Mutating a minibinder against a Rhodococcus protein

The target is a nuclear transport factor 2 family protein from Rhodococcus.

Target sequence: MHNNEQAVRALYNAWNVRDLTAWVDAFTPDATWTNVPSGENFTGPEGMEQNYTNWNVPFPDGQVIDITVLSGDDFAVAQFTSSGINKGPMPTANGTVPATNKALAVPFCDVHRLIDGRISATHRYWDNASVIDALGL

Starting binder sequence: MNIEEVLERLREKFSGADPEVLELALISVEAQYEANEELGIEVTEESLEEIVKVYARWFARPLFN

In silico complex, binder last:
Amino acid sequence: MHNNEQAVRALYNAWNVRDLTAWVDAFTPDATWTNVPSGENFTGPEGMEQNYTNWNVPFPDGQVIDITVLSGDDFAVAQFTSSGINKGPMPTANGTVPATNKALAVPFCDVHRLIDGRISATHRYWDNASVIDALGL
Amino acid sequence: MNIEEVLERLREKFSGADPEVLELALISVEAQYEANEELGIEVTEESLEEIVKVYARWFARPLFN
């Protein structure tokens, strides 16, 4: 039996210390990730790297703090604060959104499914209106 | 690491890229380096180069429909 809380906390530690290899290795080979407010979907190791990068580029100092985890045999739910300064520009289909240099500190919730101590699916939730307001967008 | 030398090497290595895309990527490279230094996180030149490649991929494919 795997400790799913420890596996999920290790995922966030990998992000906080910018260990991309540990981040990718936390997932099963066919894992999926959905950022629910934006509709972004990612699959497999390349997808897990792209999700990591999509958060890291705009927020290179980004940290996950104040983590609370509820877990069972095949799931874990993490609530936390996503914190950081928007220092990196974000390309879009309609051009580049310049870095705002504004601080973000917004509650997030990740719902993870796990198989043998590795994450097989994640749905991430946040209040996108709060993010838009914090960045002055 | 000497970030100024890394930026110069990346600029030269990717000199064939769209100049606007390259400049955005290099801003992101420097922001990553500064953030990691502030947090005490080790950064490698390889990891910074990957940021340039991500920008090239993003601009070759629209991020939104």
């Amino acid at each position: 039996m795997h400790n799913n809380e420890q596996a999920v906390r290790a995922l966030y530690n990998a992000w906080n210390v910018r260990d991309l290899t540990a981040w990718v290795d936390a997932f099963t080979p066919d894992a999926t990730w959905t950022n629910v407010p934006s509709g972004e979907n990612f699959t497999g190791p390349e997808g897990m790297e792209q999700n990591y990068t999509n958060w890291n580029v705009p927020f290179p100092d980004g940290q996950v703090i104040d983590i609370t985890v509820l877990s069972g045999d095949d799931f874990a739910v993490a609530q936390f604060t996503s914190s950081g300064i928007n220092k990196g520009p974000m390309p879009t289909a309609n051009g580049t959104v310049p870095a705002t240099n504004k601080a973000l500190a917004v509650p997030f919730c990740d719902v993870h499914r796990l198989i043998d101590g590795r994450i097989s699916a994640t749905h991430r939730y946040w209040d996108n209106a709060s993010v838009i307001d914090a960045l002055g967008l | 690491m000497n970030i100024e030398e890394v930026l110069e090497r990346l600029r030269e290595k990717f000199s064939g890229a769209d100049p606007e895309v390259l400049e955005l990527a290099l801003i992101s490279v420097e922001a990553q380096y500064e953030a990691n230094e502030e947090l005490g996180i080790e950064v490698t030149e390889e990891s910074l180069e990957e940021i340039v490649k991500v920008y090239a991929r993003w601009f070759a494919r629209p991020l939104f429909n």

All structures and changes in binding described here are computed predictions, not experimental observations.

Problem 1. The starting binder, our first parent, has no reliable placement on the target, so its contacts are unknown. Is it predicted to bind better with L24V+A31E+I41V, in helix 2 and the following loop?

Solution. No, worse. The variant also lacks a clear position, leaving no contacts to explain the drop.

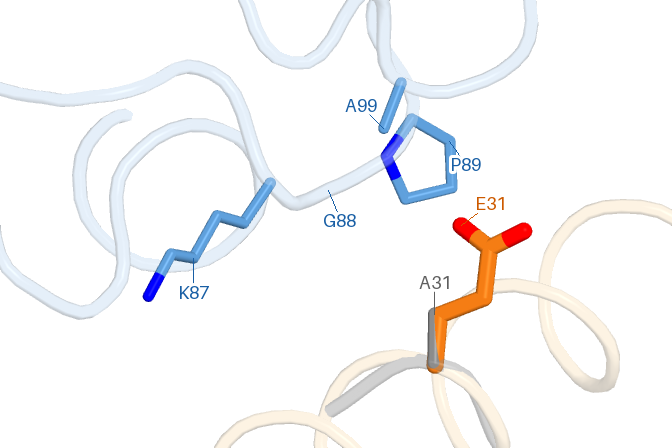
A31E near target Lys87, Gly88 and Pro89, with the parent overlaid, the old side chain gray, the new one orange and target residues blue. Throughout, dashed lines are the polar contacts of just the one model drawn; only those that persist from model to model count as bonds in the text.

Problem 2. Binder Ala31 and Asn36 in helix 2 and Tyr55 in helix 3 have no known partners. If we make A31L+N36P+Y55A, do we lose affinity?

Solution. Yes, predicted affinity falls. Placement stays uncertain, and proline may disturb helix 2.

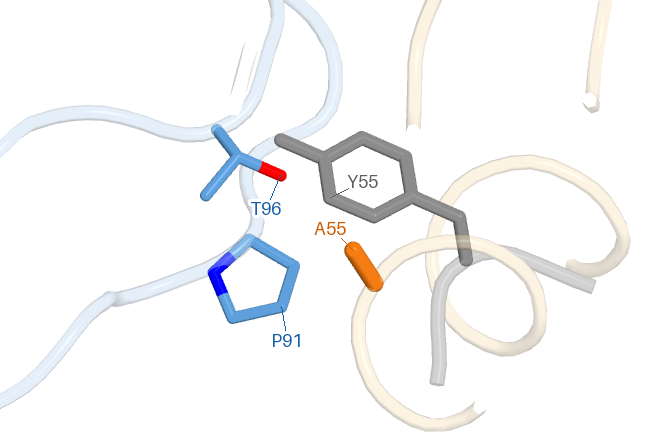
Y55A with the parent overlaid, near target Pro91 and Thr96.

Problem 3. Binder Val54 and Leu63 sit in helix 3, their contacts unknown. V54N+L63F: good idea or bad idea for binding?

Solution. Bad idea; modelled binding drops. No dependable interface emerges to show why.

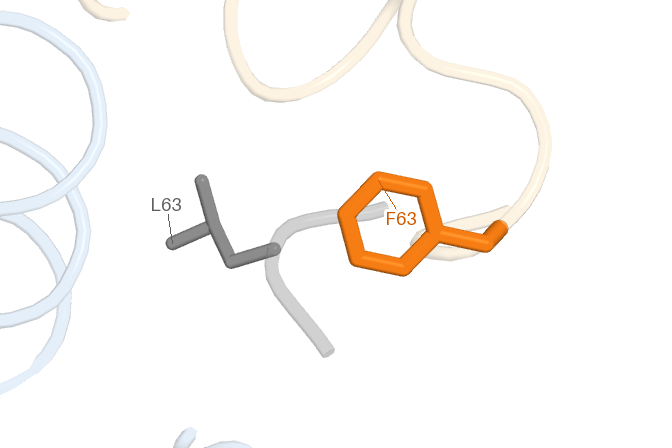
L63F with the parent overlaid and no target residue near enough to draw.

Problem 4. Binder Leu24, Phe59 and Arg61 likewise have no assignable contacts. What is your best estimate: does L24Q+F59S+R61L strengthen, weaken or preserve binding?

Solution. Weakens, by the computed estimate. The docking remains unresolved, as does the cause.

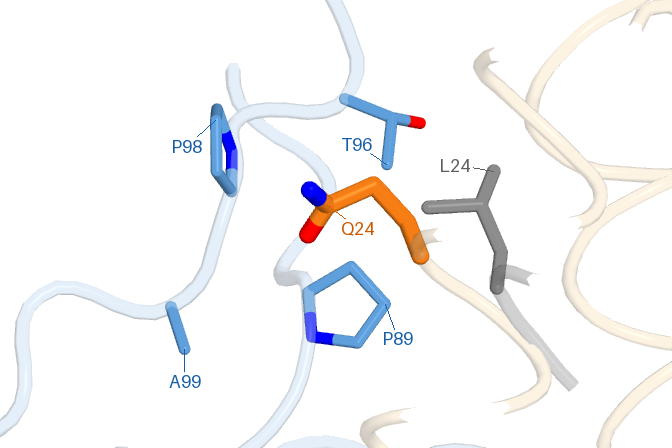
L24Q near target Pro89, Thr96, Pro98 and Ala99.

Problem 5. Binder Ile27 and Ala35 lie in helix 2 and Pro62 in helix 3, without established partners. Does I27W+A35I+P62L strengthen or weaken the complex?

Solution. Weakens it, in the prediction. These larger hydrophobic side chains bring no definite binding position.

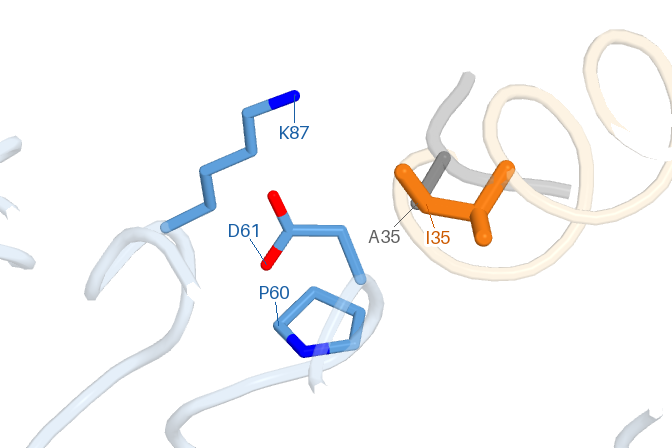
A35I near target Pro60, Asp61 and Lys87.

Problem 6. The contacts of binder Gln32, Trp58 and Phe59 are undetermined. Where does Q32I+W58K+F59M stand relative to the parent in binding?

Solution. Behind it, as modelled, with no trustworthy contacts to interpret. The starting binder is still the parent.

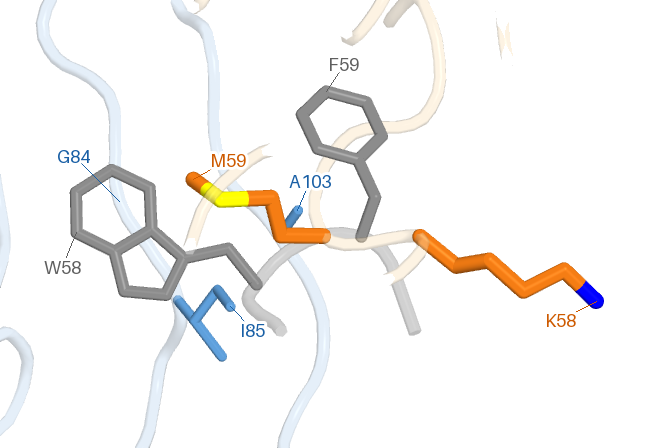
W58K+F59M with the parent overlaid, near target Gly84, Ile85 and Ala103.

Problem 7. Binder Leu24 in helix 2 and Val52 in helix 3 have no known partners. Does the binder bind better with L24Y+V52F?

Solution. Yes, far better by prediction, and this becomes the parent. The binder now has a defined position. Its Tyr24 rests against target Pro89 and Thr96 and hydrogen-bonds to the Thr96 backbone. Binder Phe52 makes no lasting target contact, but might brace the binder's helices. This step cannot separate the two effects.

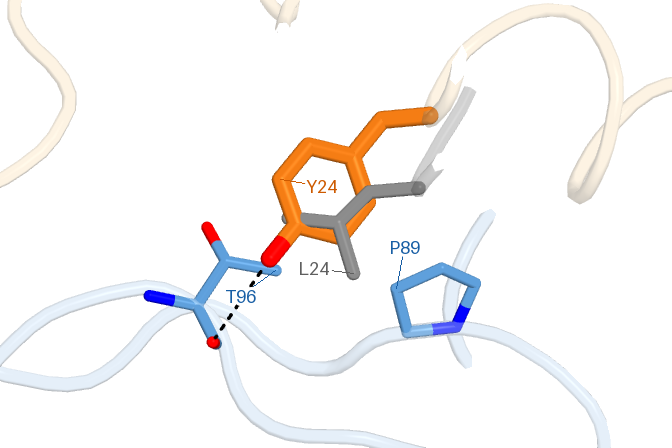
L24Y beside target Pro89 and Thr96.

Problem 8. Binder Asn36 grazes target Arg18, while binder Phe64, late in helix 3, lies against target Pro91, Thr92 and Ala93. If we make N36S+F64M, do we lose affinity?

Solution. Yes, predicted affinity falls sharply. Ser36 has no steady partner, Met64 only brushes target Asn54 and Pro91, and binder Gln32 loses its packing against target Pro60. Flexible methionine may cover the target loop less well than a flat ring.

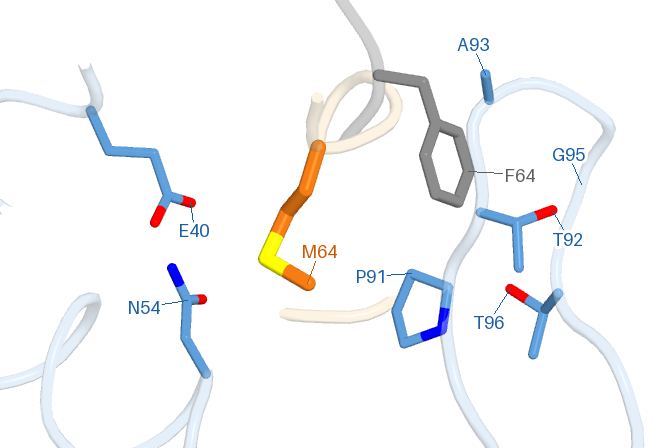
F64M with target residues including Asn54, Pro91, Thr92 and Ala93.

Problem 9. Binder Gln32 leans on target Pro60 and hydrogen-bonds to its backbone and to target Asn56. Binder Arg61 contacts target Gln50. Q32I+R61V: good idea or bad idea?

Solution. Bad idea; modelled binding drops steeply, and the placement becomes uncertain. Isoleucine's side chain cannot make glutamine's hydrogen bonds, a likely cost, though R61V may contribute.

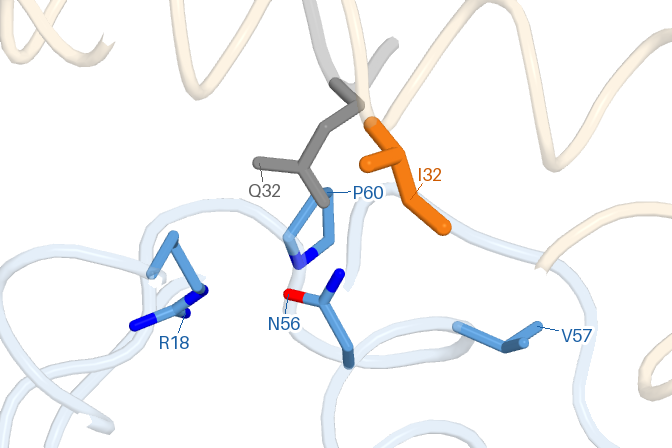
Q32I near target Arg18, Asn56, Val57 and Pro60.

Problem 10. Binder Tyr24 meets target Pro89 and Thr96, binder Val54 meets target Leu20 and Glu49, and binder Arg61 meets target Gln50. Would you estimate that Y24A+V54L+R61E strengthens, weakens or preserves binding?

Solution. Weakens it greatly, by the computed estimate. Leu54 adds target Thr53, and binder Leu63 reaches target Gln50. However, Ala24 and Glu61 have no steady partners, and binder Ile27 leaves target Pro89. The lost packing probably outweighs the gains.

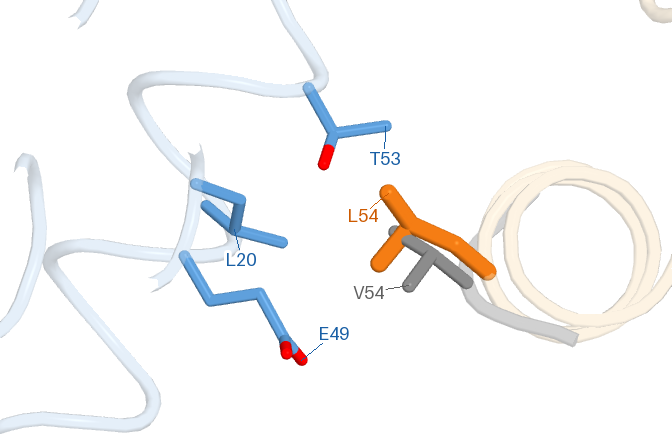
V54L beside target Leu20, Glu49 and Thr53.

Problem 11. Binder Tyr24 still meets target Pro89 and Thr96. Binder Trp58 covers target Thr53, Asn54, Val57 and Pro91, hydrogen-bonding to Asn54, while binder Pro62 has no steady partner. Does Y24L+W58Y+P62I strengthen or weaken the complex?

Solution. Strengthens it, in the prediction, and this becomes the parent. Leu24 keeps the packing without the backbone hydrogen bond, Tyr58 retains tryptophan's contacts, and Ile62 reaches target Pro91. Replacing proline plausibly adds hydrophobic contact and steadies helix 3, but no mutation is tested alone.

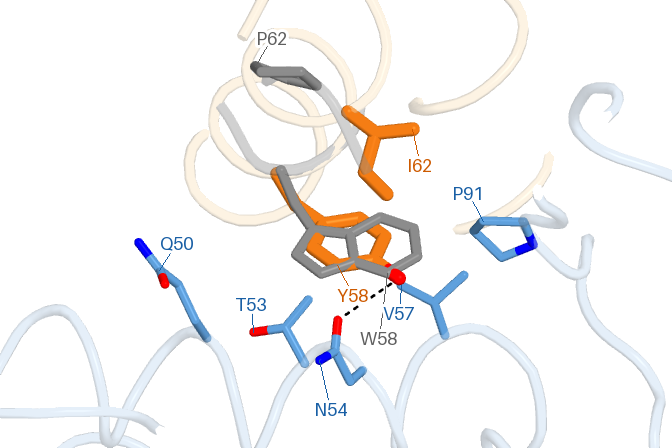
W58Y+P62I near target Thr53, Asn54, Val57 and Pro91.

Problem 12. Binder Ala31 skims target Pro60, Lys87 and Gly88, and Ile41 in the binder's loop rests on target Val17 and Arg18. Where does A31Q+I41Q stand relative to the parent?

Solution. Far behind in predicted binding. Gln31 contacts target Lys87, Gln41 trades its packing for a hydrogen bond to the target Asn16 backbone, and binder Leu39 loses target Gln63. The new polar side chains seem poor compensation for the lost packing.

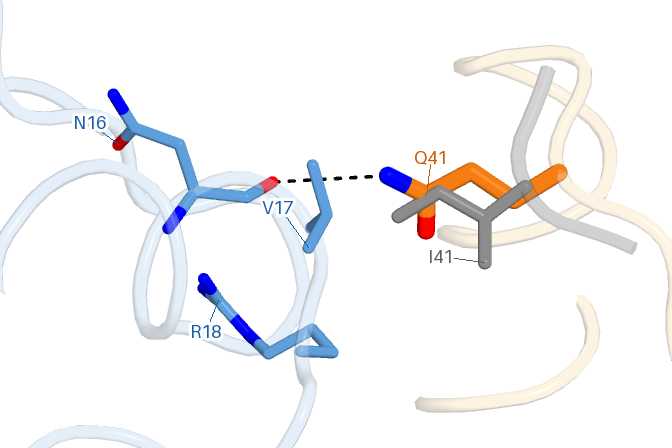
I41Q beside target Asn16, Val17 and Arg18.

Problem 13. In helix 2, binder Glu38 forms a salt bridge with target Lys87, and binder Leu39 lies against target Asp61 and Gln63. Does the binder bind better with E38T+L39F?

Solution. No, worse, as modelled. Phe39 keeps leucine's partners, but short, neutral Thr38 has none. Losing the charge pair is the likelier cause.

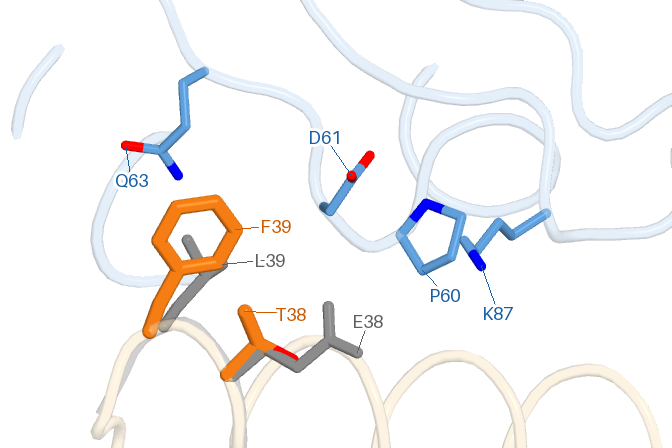
E38T+L39F near target Asp61, Gln63 and Lys87.

Problem 14. Binder Gln32 hydrogen-bonds to target Asn56 and Pro60, binder Ile41 meets target Val17 and Arg18, and binder Arg61 meets target Gln50. If we make Q32H+I41V+R61K, do we lose affinity?

Solution. Yes, predicted affinity falls a long way. Lys61 gains a salt bridge to target Glu46, but His32 only grazes target Pro60 and Val41 loses steady contact. Binder Leu39 and Val54 also lose target Gln63 and Glu49, respectively. Even chemically similar replacements apparently lack the necessary reach or geometry.

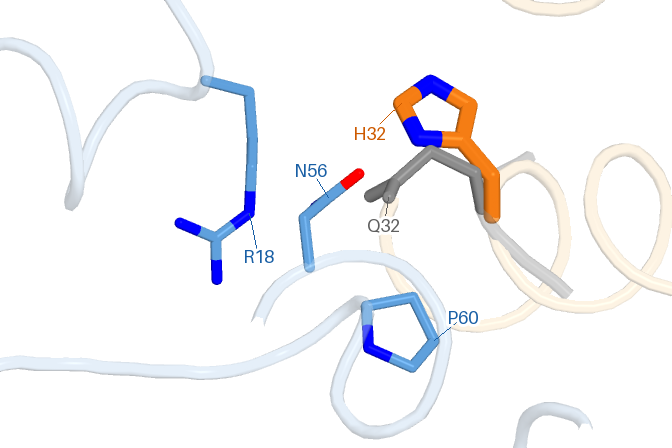
Q32H near target Arg18, Asn56 and Pro60.

Problem 15. Binder Glu38 pairs with target Lys87, binder Leu39 touches target Asp61 and Gln63, and binder Phe59 touches target Val57 and Pro89. E38K+L39V+F59L: good idea or bad idea?

Solution. Bad idea; computed binding drops heavily, and no reliable placement remains. Lys38 could repel target Lys87, while the other two mutations probably thin the packing.

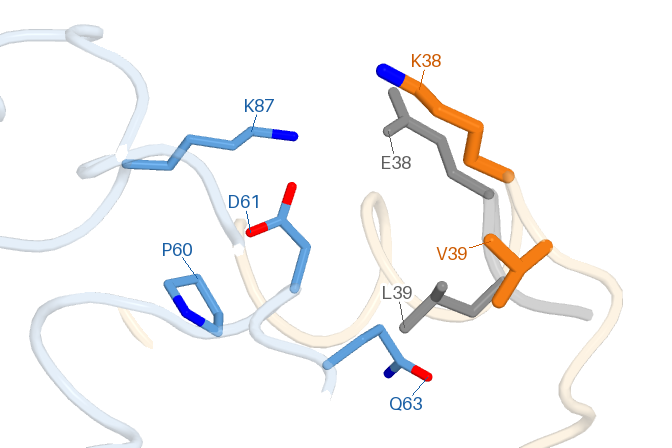
E38K+L39V near target Asp61, Gln63 and Lys87.

Problem 16. Binder Arg57 in helix 3 forms a salt bridge with target Glu49. Binder Ile41 covers target Val17 and Arg18, and binder Phe59 covers target Val57 and Pro89. Do you expect I41Q+R57N+F59L to strengthen, weaken or preserve binding?

Solution. It is predicted to weaken binding greatly, leaving the docking unresolved. Removing a charge pair and hydrophobic bulk together may explain this, though their shares are unknown.

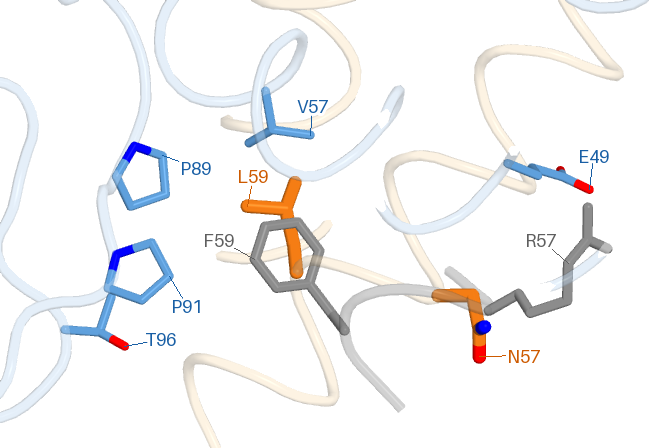
R57N+F59L with target residues including Glu49, Val57 and Pro89.

Problem 17. Binder Ser28 in helix 2 lightly touches target Val57 and Pro89. Binder Tyr55 lies on target Thr53 and Val57 and hydrogen-bonds to target Asn56. Does S28P+Y55S strengthen or weaken the complex?

Solution. Weakens it severely, in the prediction, and the binder's position becomes unclear. Proline may distort helix 2, and serine is probably too short to do tyrosine's work.

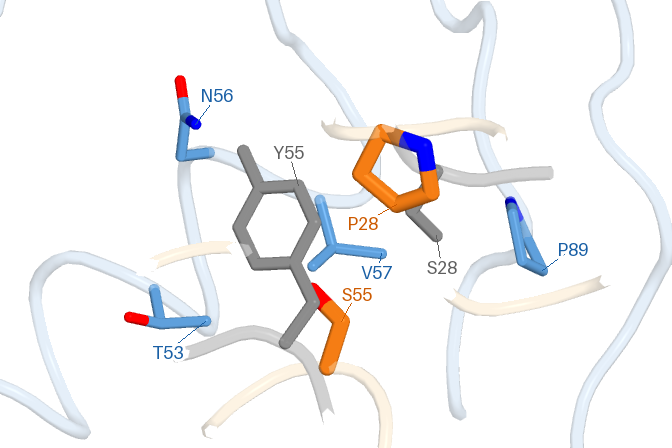
S28P+Y55S near target Thr53, Asn56, Val57 and Pro89.

Problem 18. Binder Ser28 skims target Val57 and Pro89. Binder Tyr58 covers target Thr53, Asn54, Val57 and Pro91, the last shared with binder Ile62. Where does S28A+Y58L+I62G stand relative to the parent?

Solution. Far behind in modelled binding. Ala28 settles against target Pro89, but Leu58 keeps only target Val57 and Pro91, losing the Asn54 hydrogen bond, and Gly62 has no steady partner. Binder Leu39, Ile41 and Val54 lose contacts too, suggesting that trimming helix 3 loosens the wider interface.

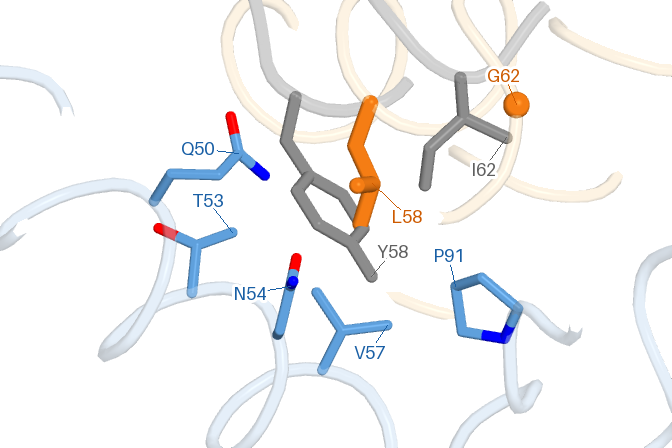
Y58L+I62G near target Thr53, Asn54, Val57 and Pro91.

Problem 19. Binder Leu24 rests on target Pro89 and Thr96, binder Ser28 brushes target Val57 and Pro89, and binder Arg57 pairs with target Glu49. Does the binder bind better with L24A+S28T+R57I?

Solution. No, far worse by prediction, with no dependable placement. Alanine probably falls short of the target loop, as in step 10, and isoleucine cannot form the salt bridge. The effect of S28T is unclear.

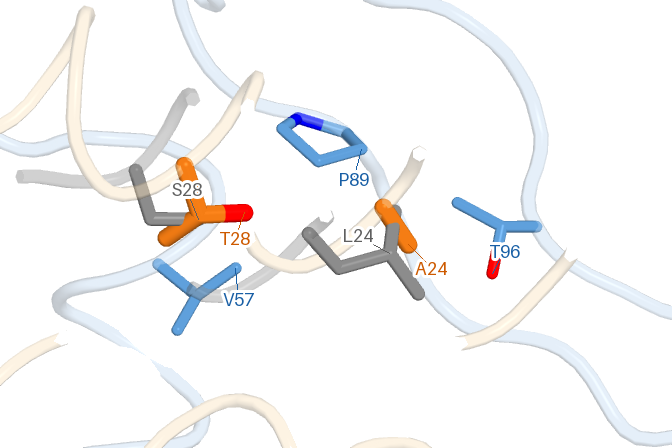
L24A+S28T near target Val57, Pro89 and Thr96.

The best design is the parent from step 11: MNIEEVLERLREKFSGADPEVLELALISVEAQYEANEELGIEVTEESLEEIFKVYARYFARILFN

It carries V52F+W58Y+P62I and is predicted to bind far better than the start. Position 24 has returned to leucine, which hints that binder Phe52 helps indirectly, although that mutation is never isolated.

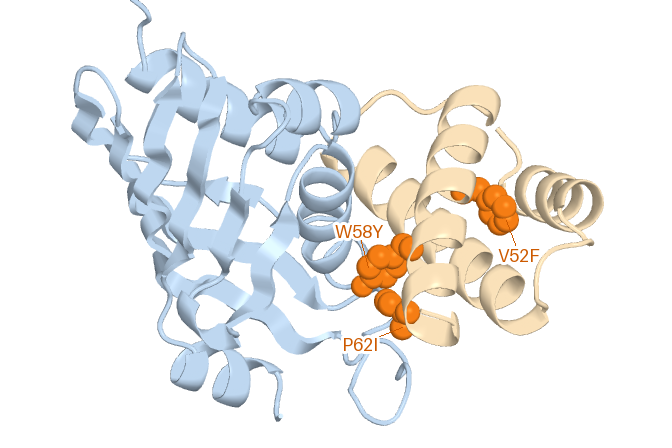
The final complex, with the target pale blue, the binder pale orange and side chains that differ from the start as orange spheres.

The predictions favor a binder that covers the target helix around Thr53 and Val57 and the target loop bearing Pro89 and Pro91. On binder helix 3, this calls for aromatic side chains that can hydrogen-bond at 55 and 58, reaching target Asn56 and Asn54, supported by hydrophobic Val54, Phe59 and Ile62. On binder helix 2, substantial hydrophobic side chains at 24 and 27 cover target Pro89, while glutamine at 32 hydrogen-bonds to target Asn56 and the Pro60 backbone.

Around this center, the predictions favor binder Leu39 against target Asp61 and Gln63, binder Ile41 against target Val17 and Arg18, and binder Arg61 against target Gln50. They also favor an acid at 38 for target Lys87, a base at 57 for target Glu49, and keeping binder Phe52 and Phe64. Since mutations come in groups, each preference is an inference. The modelled results argue against adding helical prolines, shrinking the contacting aromatics, breaking these salt bridges, or trading established packing for an isolated polar contact.